# A helical minibinder for cyclic pyranopterin monophosphate synthase

The starting design was an 87-residue minibinder that laid its first and third helices against a helix and a neighboring strand of its target, cyclic pyranopterin monophosphate synthase. Every structure and binding verdict here came from computation rather than experiment.

Target sequence: MAEAGLTHLNERGEAHIVDIGDKASTKRRAVAQARVIAQPATVTAILGGSLKKGDALAVARIAGIMAAKKTSELIPLCHPIPLTKVSVEISAESDTTIRIEATAETTGQTGVEMEALVAASTAALTLYDMAKAIDRAIVVTDICVLEKSGGKSGDFTRTP

Starting design: GEEDEDFFEYIYNKLLRLLDLLDDAESEEALEEVEKAAEESLKEVEKRAKELLENAGDEETEEGFEDFRKVLENLLEKARERRRERQ

From binder helix 1, Glu5 formed a salt bridge with target Lys69, Glu9 rested on target Met66, and Tyr12 covered target Ile62 and Met66. From helix 3, Asp67, Phe68 and Val71 shared the nonpolar patch made by target Ala58, Val59 and Ile62, with Asp67 also pairing with target Arg61. Binder Glu60 lay against target Lys85 and Val86, hydrogen-bonding to the latter's backbone.

Each variant was compared with its parent, the best design up to that point.

## F8R, D23E and D67V

Together, F8R, D23E and D67V were predicted to weaken binding and were not kept. Binder Phe8 and Asp23 had only grazed the target, whereas Asp67 had touched target Ala58 and Ile62 and paired with Arg61. Losing that salt bridge was a plausible cause, but with three replacements and no reliable model of the complex, none could be singled out.

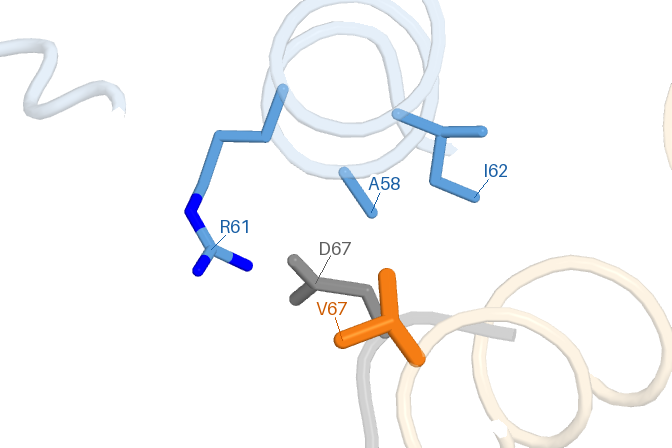
D67V beside target Ala58, Arg61 and Ile62, with the old side chain gray, the new one orange and target residues blue. The close-ups each come from a single predicted structure, whose polar contacts are dashed; a bond that most other predictions lack is treated as absent in the text.

## E9Y

E9Y left predicted binding essentially unchanged, and the parent stayed. The tyrosine preserved the glutamate's contact with target Met66 and also reached Lys70, but covering more surface brought no evident benefit.

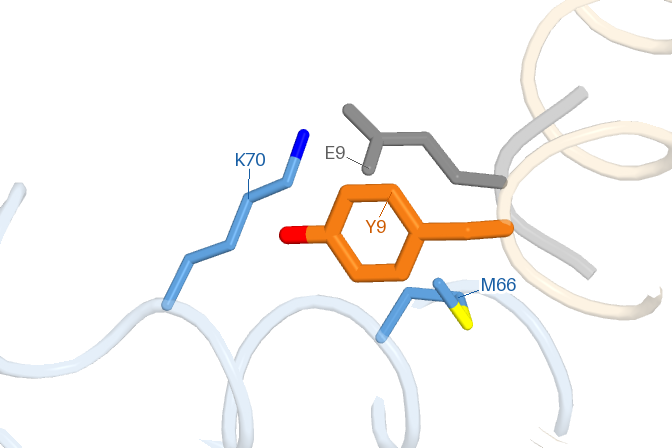
E9Y with target Met66 and Lys70.

## K78R

K78R was predicted to strengthen binding, and this variant became the parent. The lysine, on binder helix 3, had merely brushed target Lys52 and Gly54, while arginine hydrogen-bonded to the backbone of Lys53 in the same target loop. Its longer reach and broad array of hydrogen-bond donors probably made that backbone easier to engage.

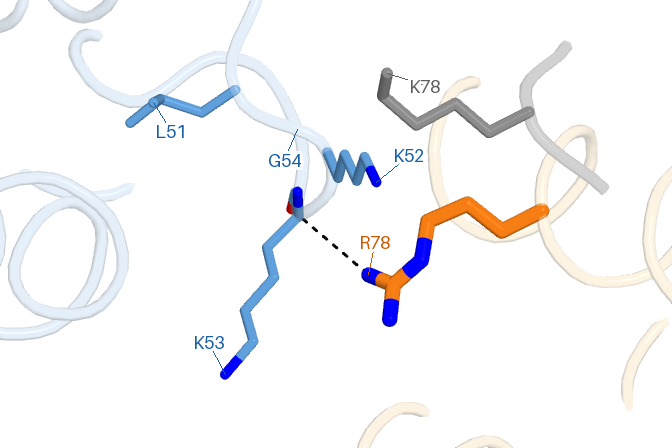
K78R near target Leu51, Lys52, Lys53 and Gly54.

## R78I

R78I was computed to be unfavorable, so arginine remained. Isoleucine, whose side chain cannot donate a hydrogen bond, only skimmed target Lys52, Lys53 and Gly54. Binder Asn74 gained a hydrogen bond to the backbone of target Asp55, apparently too little to compensate.

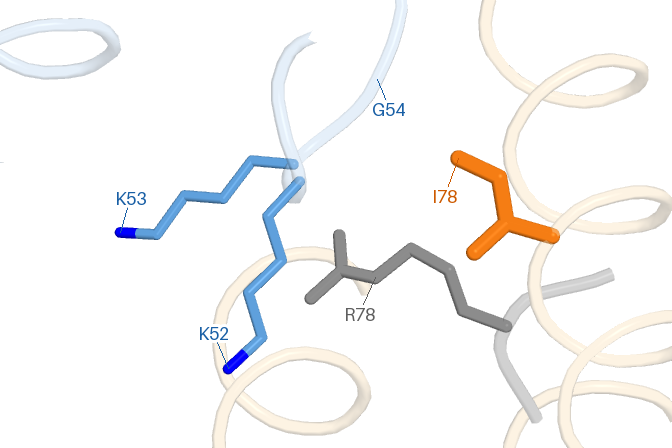
R78I near target Lys52, Lys53 and Gly54.

## E5L, R17K and R82A

The combination of E5L, R17K and R82A was predicted to boost binding greatly, and all three passed into the new parent. Where binder Glu5 had paired with target Lys69, leucine nestled against that lysine and target Leu83, Thr84, Lys85 and Val86. The binder shifted, and its Asp6 and Glu9 both formed salt bridges with target Lys69. Nonpolar packing was thus added without leaving the lysine's charge unpaired.

Binder positions 17 and 82 had no persistent target contact before or after, making E5L the likeliest contributor, although this variant did not isolate it.

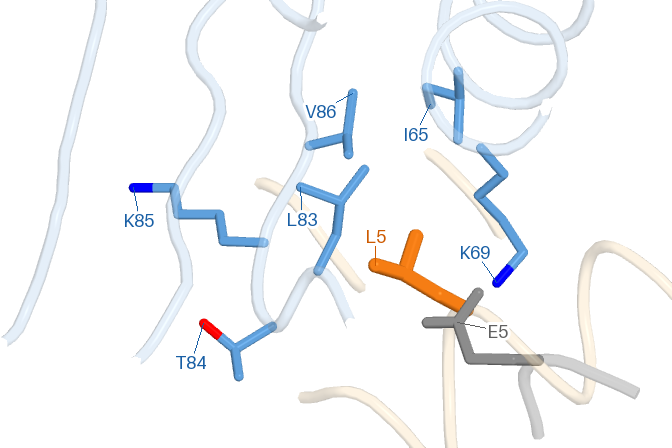
E5L among target Ile65, Lys69, Leu83, Thr84, Lys85 and Val86.

## D67E

D67E sharply diminished predicted binding and was discarded. Binder Asp67 had fitted against target Ala58, Arg61 and Ile62 while pairing with the arginine; with glutamate, the binder could not be placed reliably. Because the charge was conserved, the result suggested a site too snug for an extra methylene group.

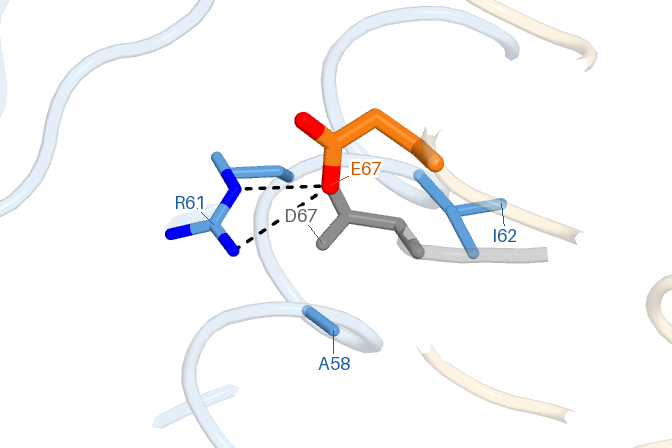
D67E with target Ala58, Arg61 and Ile62.

## L5D

L5D was computed to be highly unfavorable, and leucine was retained. Aspartate formed a salt bridge with target Lys69 but gave up the packing along Leu83 to Val86. The binder moved, and its Asp6 and Glu9 lost their hold on that lysine. A direct charge pair seemed a poor substitute for the arrangement around leucine.

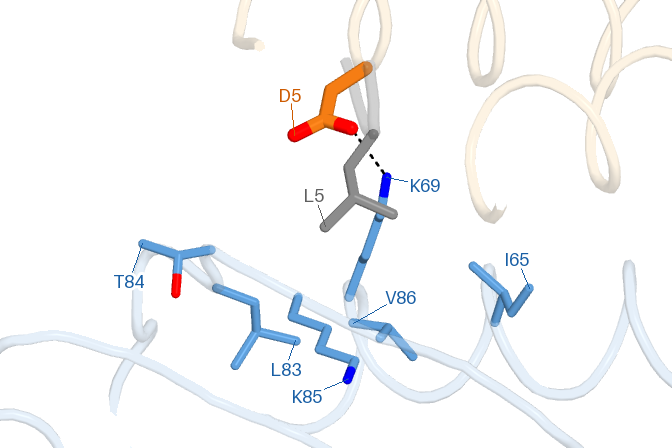
L5D among target Ile65, Lys69 and Leu83 through Val86.

## E60H

With E60H, predicted binding stayed about level, and the parent was kept. Binder Glu60 had lain against target Lys85 and Ser87, pairing with the lysine; histidine instead touched Ser87 and Glu89. Binder Asp67 also lost its packing against target Arg61. The salt bridge to target Lys85 appeared dispensable.

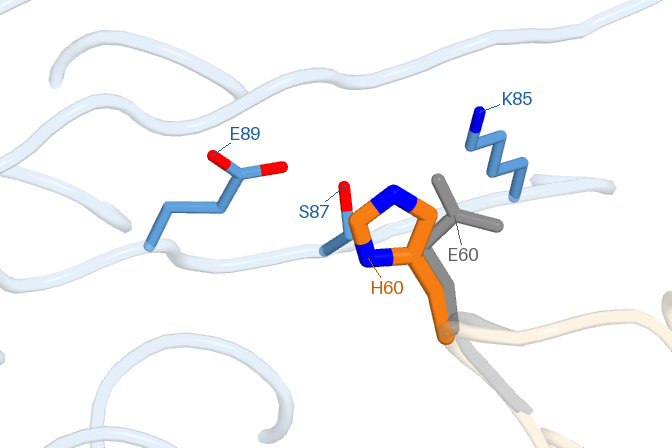
E60H with target Lys85, Ser87 and Glu89.

## L5V

L5V was predicted to weaken binding substantially and was set aside. Valine still touched target Lys69 but no longer Leu83 through Val86. Salt bridges from binder Asp6 to target Lys69 and from binder Glu9 to target Lys70 also disappeared. Nonpolar character alone was evidently insufficient: valine, shorter and branched nearer the backbone, probably lacked the reach.

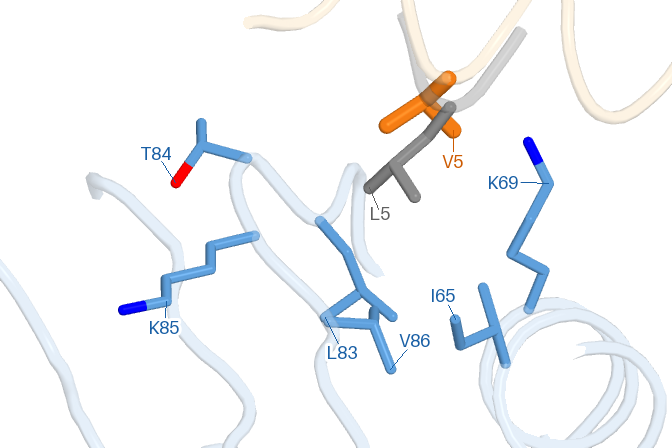
L5V among target Ile65, Lys69 and Leu83 through Val86.

## Y12F, D67Q and N74T

A large predicted loss of binding followed Y12F, D67Q and N74T, and none was adopted. They removed the hydroxyl from the binder ring covering target Ile62 and Met66, neutralized a partner of target Arg61, and altered a residue that scarcely met target Lys53 and Gly54. No dependable bound structure emerged. The earlier sensitivity of binder position 67 made D67Q a suspect, though an unproven one.

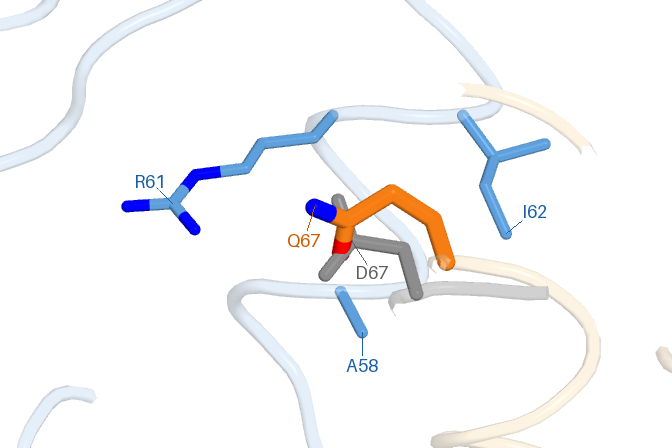
D67Q with target Ala58, Arg61 and Ile62.

## E9P, Y12S and E63L

E9P, Y12S and E63L were jointly computed to be very unfavorable, leaving the parent in place. Binder Glu9 had paired with target Lys69 and Lys70, binder Tyr12 had covered target Ile62 and Met66, and binder Glu63 had paired with target Arg61. The variant had no trustworthy pose. Lost charges, a lost aromatic surface or a helix disturbed by proline could each have contributed.

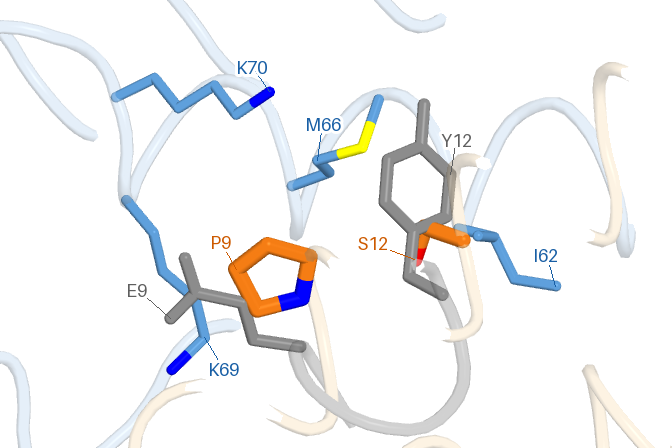
E9P and Y12S with target Ile62, Met66, Lys69 and Lys70.

## D23E, E60H and N74S

Combining D23E, E60H and N74S made little difference to predicted binding, so the parent stood. Histidine kept contact with target Ser87 but not Lys85, and binder Glu9 lost its salt bridge to target Lys70. Binder position 23 remained off the interface, while Ser74 gave up only a faint touch on target Lys53 and Gly54. These interactions all seemed peripheral.

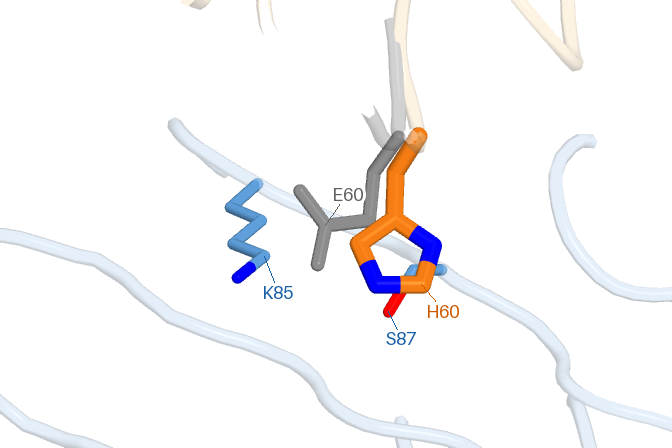
E60H with target Lys85 and Ser87.

## L5D, E32K and E60H

The variant bearing L5D, E32K and E60H was predicted to diminish binding severely and was dropped. Binder Asp5 again traded leucine's packing for a salt bridge to target Lys69, while binder Asp6 and Glu9 lost theirs and Glu63 stopped packing against target Arg61. Binder His60 touched target Lys85 without a salt bridge, and position 32 stayed clear of the target. Given the earlier single replacements, L5D could have accounted for the decline.

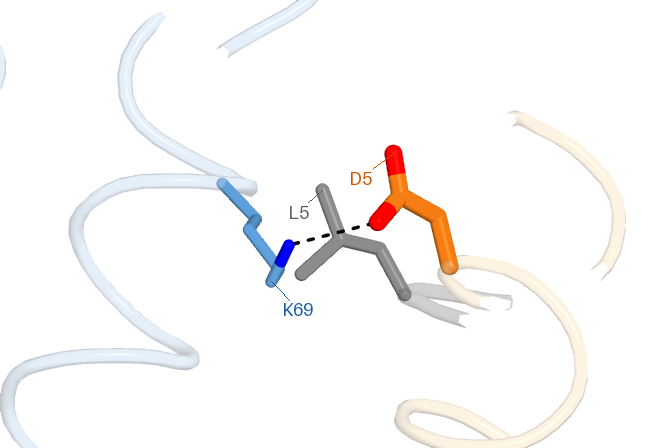
L5D beside target Lys69, with the old binder laid onto the new pose.

## D23E

Alone, D23E was computed to be neutral and was not carried forward. Neither acid made lasting contact with the target, which probably explained why the lengthening that hurt at binder position 67 was harmless here.

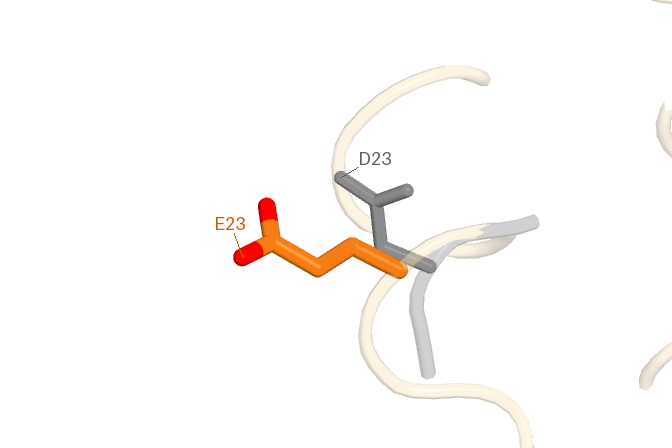
D23E, with no target residue near enough to be drawn.

## L5A, D6N and N74R

Predicted binding weakened markedly with L5A, D6N and N74R, and the parent was retained. Binder Ala5 hardly reached target Lys69, and neutral Asn6 lost its predecessor's salt bridge to it. As the binder shifted, its Glu9 left target Lys69 and its Glu60 left target Ser87.

Binder Arg74 did settle against target Gly54, and binder Arg78 gained packing on target Lys53 and a hydrogen bond to the Lys52 backbone. These loop contacts apparently could not offset the losses on helix 1.

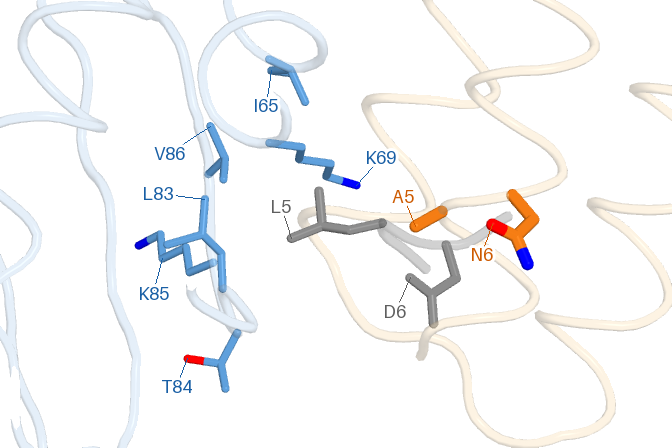
L5A and D6N among target Ile65, Lys69 and Leu83 through Val86.

## E60D

E60D had no appreciable effect on predicted binding, so glutamate stayed. The shorter acid no longer packed against target Lys85 but preserved the salt bridge to it and the contact with Ser87, consistent with a tolerant position.

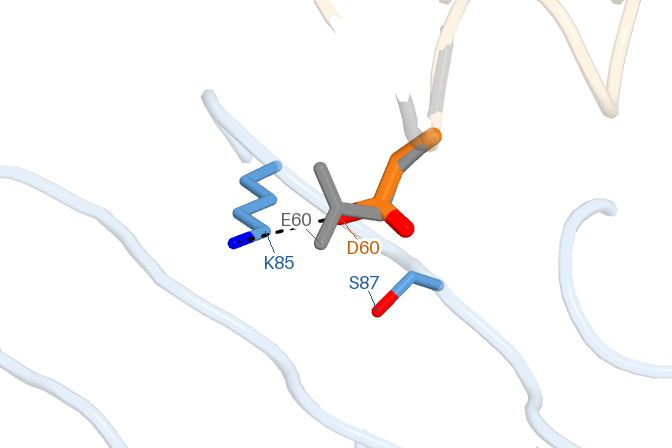
E60D with target Lys85 and Ser87.

## L5N

L5N was computed to be strongly unfavorable and was rejected. Asparagine touched and hydrogen-bonded to target Lys69 but abandoned Leu83 through Val86. The binder shifted, and its Asp6 and Glu9 lost their salt bridges to that lysine. Since asparagine branches much as leucine does, the site appeared to need nonpolar character as well as shape.

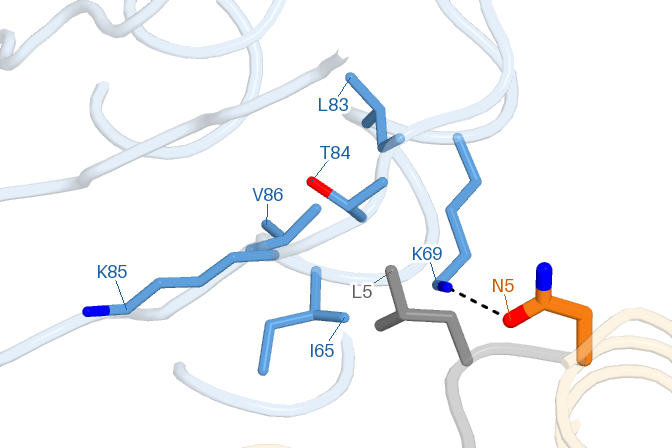
L5N among target Ile65, Lys69 and Leu83 through Val86.

## The final design: E5L, R17K, K78R and R82A

The best design carried E5L, R17K, K78R and R82A. Its interface was modelled with confidence, and it was predicted to bind far better than the start.

Final design: GEEDLDFFEYIYNKLLKLLDLLDDAESEEALEEVEKAAEESLKEVEKRAKELLENAGDEETEEGFEDFRKVLENLLERAREARRERQ

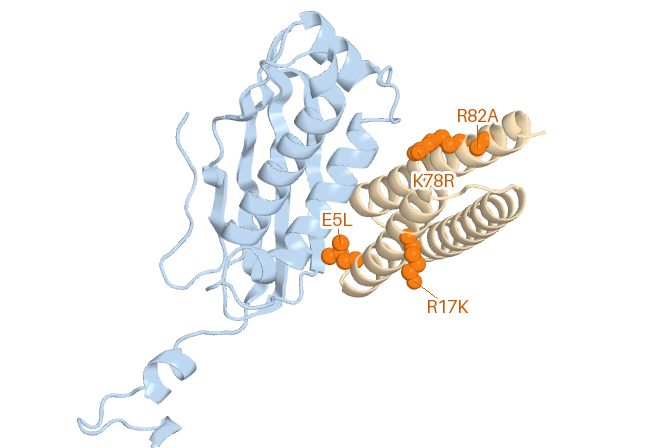
The whole final complex, with the target pale blue, the binder pale orange and side chains that differ from the start as orange spheres.

## What the predictions favored

On binder helix 1, the predictions favored leucine at position 5, spanning target Lys69 and Leu83 through Val86, with the acids at binder positions 6 and 9 pairing with that lysine. On helix 3, they favored a short acid, Asp67, against target Arg61, and a long hydrogen-bond donor, Arg78, near the loop around target Lys53.

Between these sites, binder Tyr12, Phe68 and Val71 covered target Ala58, Val59, Ile62 and Met66. Binder Glu63 paired with target Arg61, and binder Lys70 with target Asp55, despite lying near the like charge of Arg61. None of these binder residues was replaced alone, so their roles rested mainly on the modelled contacts. Binder position 60 accepted glutamate, aspartate or histidine, and position 23 either acid.

The predictions argued against small or polar side chains at binder position 5, a longer acid at 67 and isoleucine at 78. Less certainly, they also disfavored removing the charge at 67, or combining proline in helix 1 with the loss of aromatic and acidic contacts.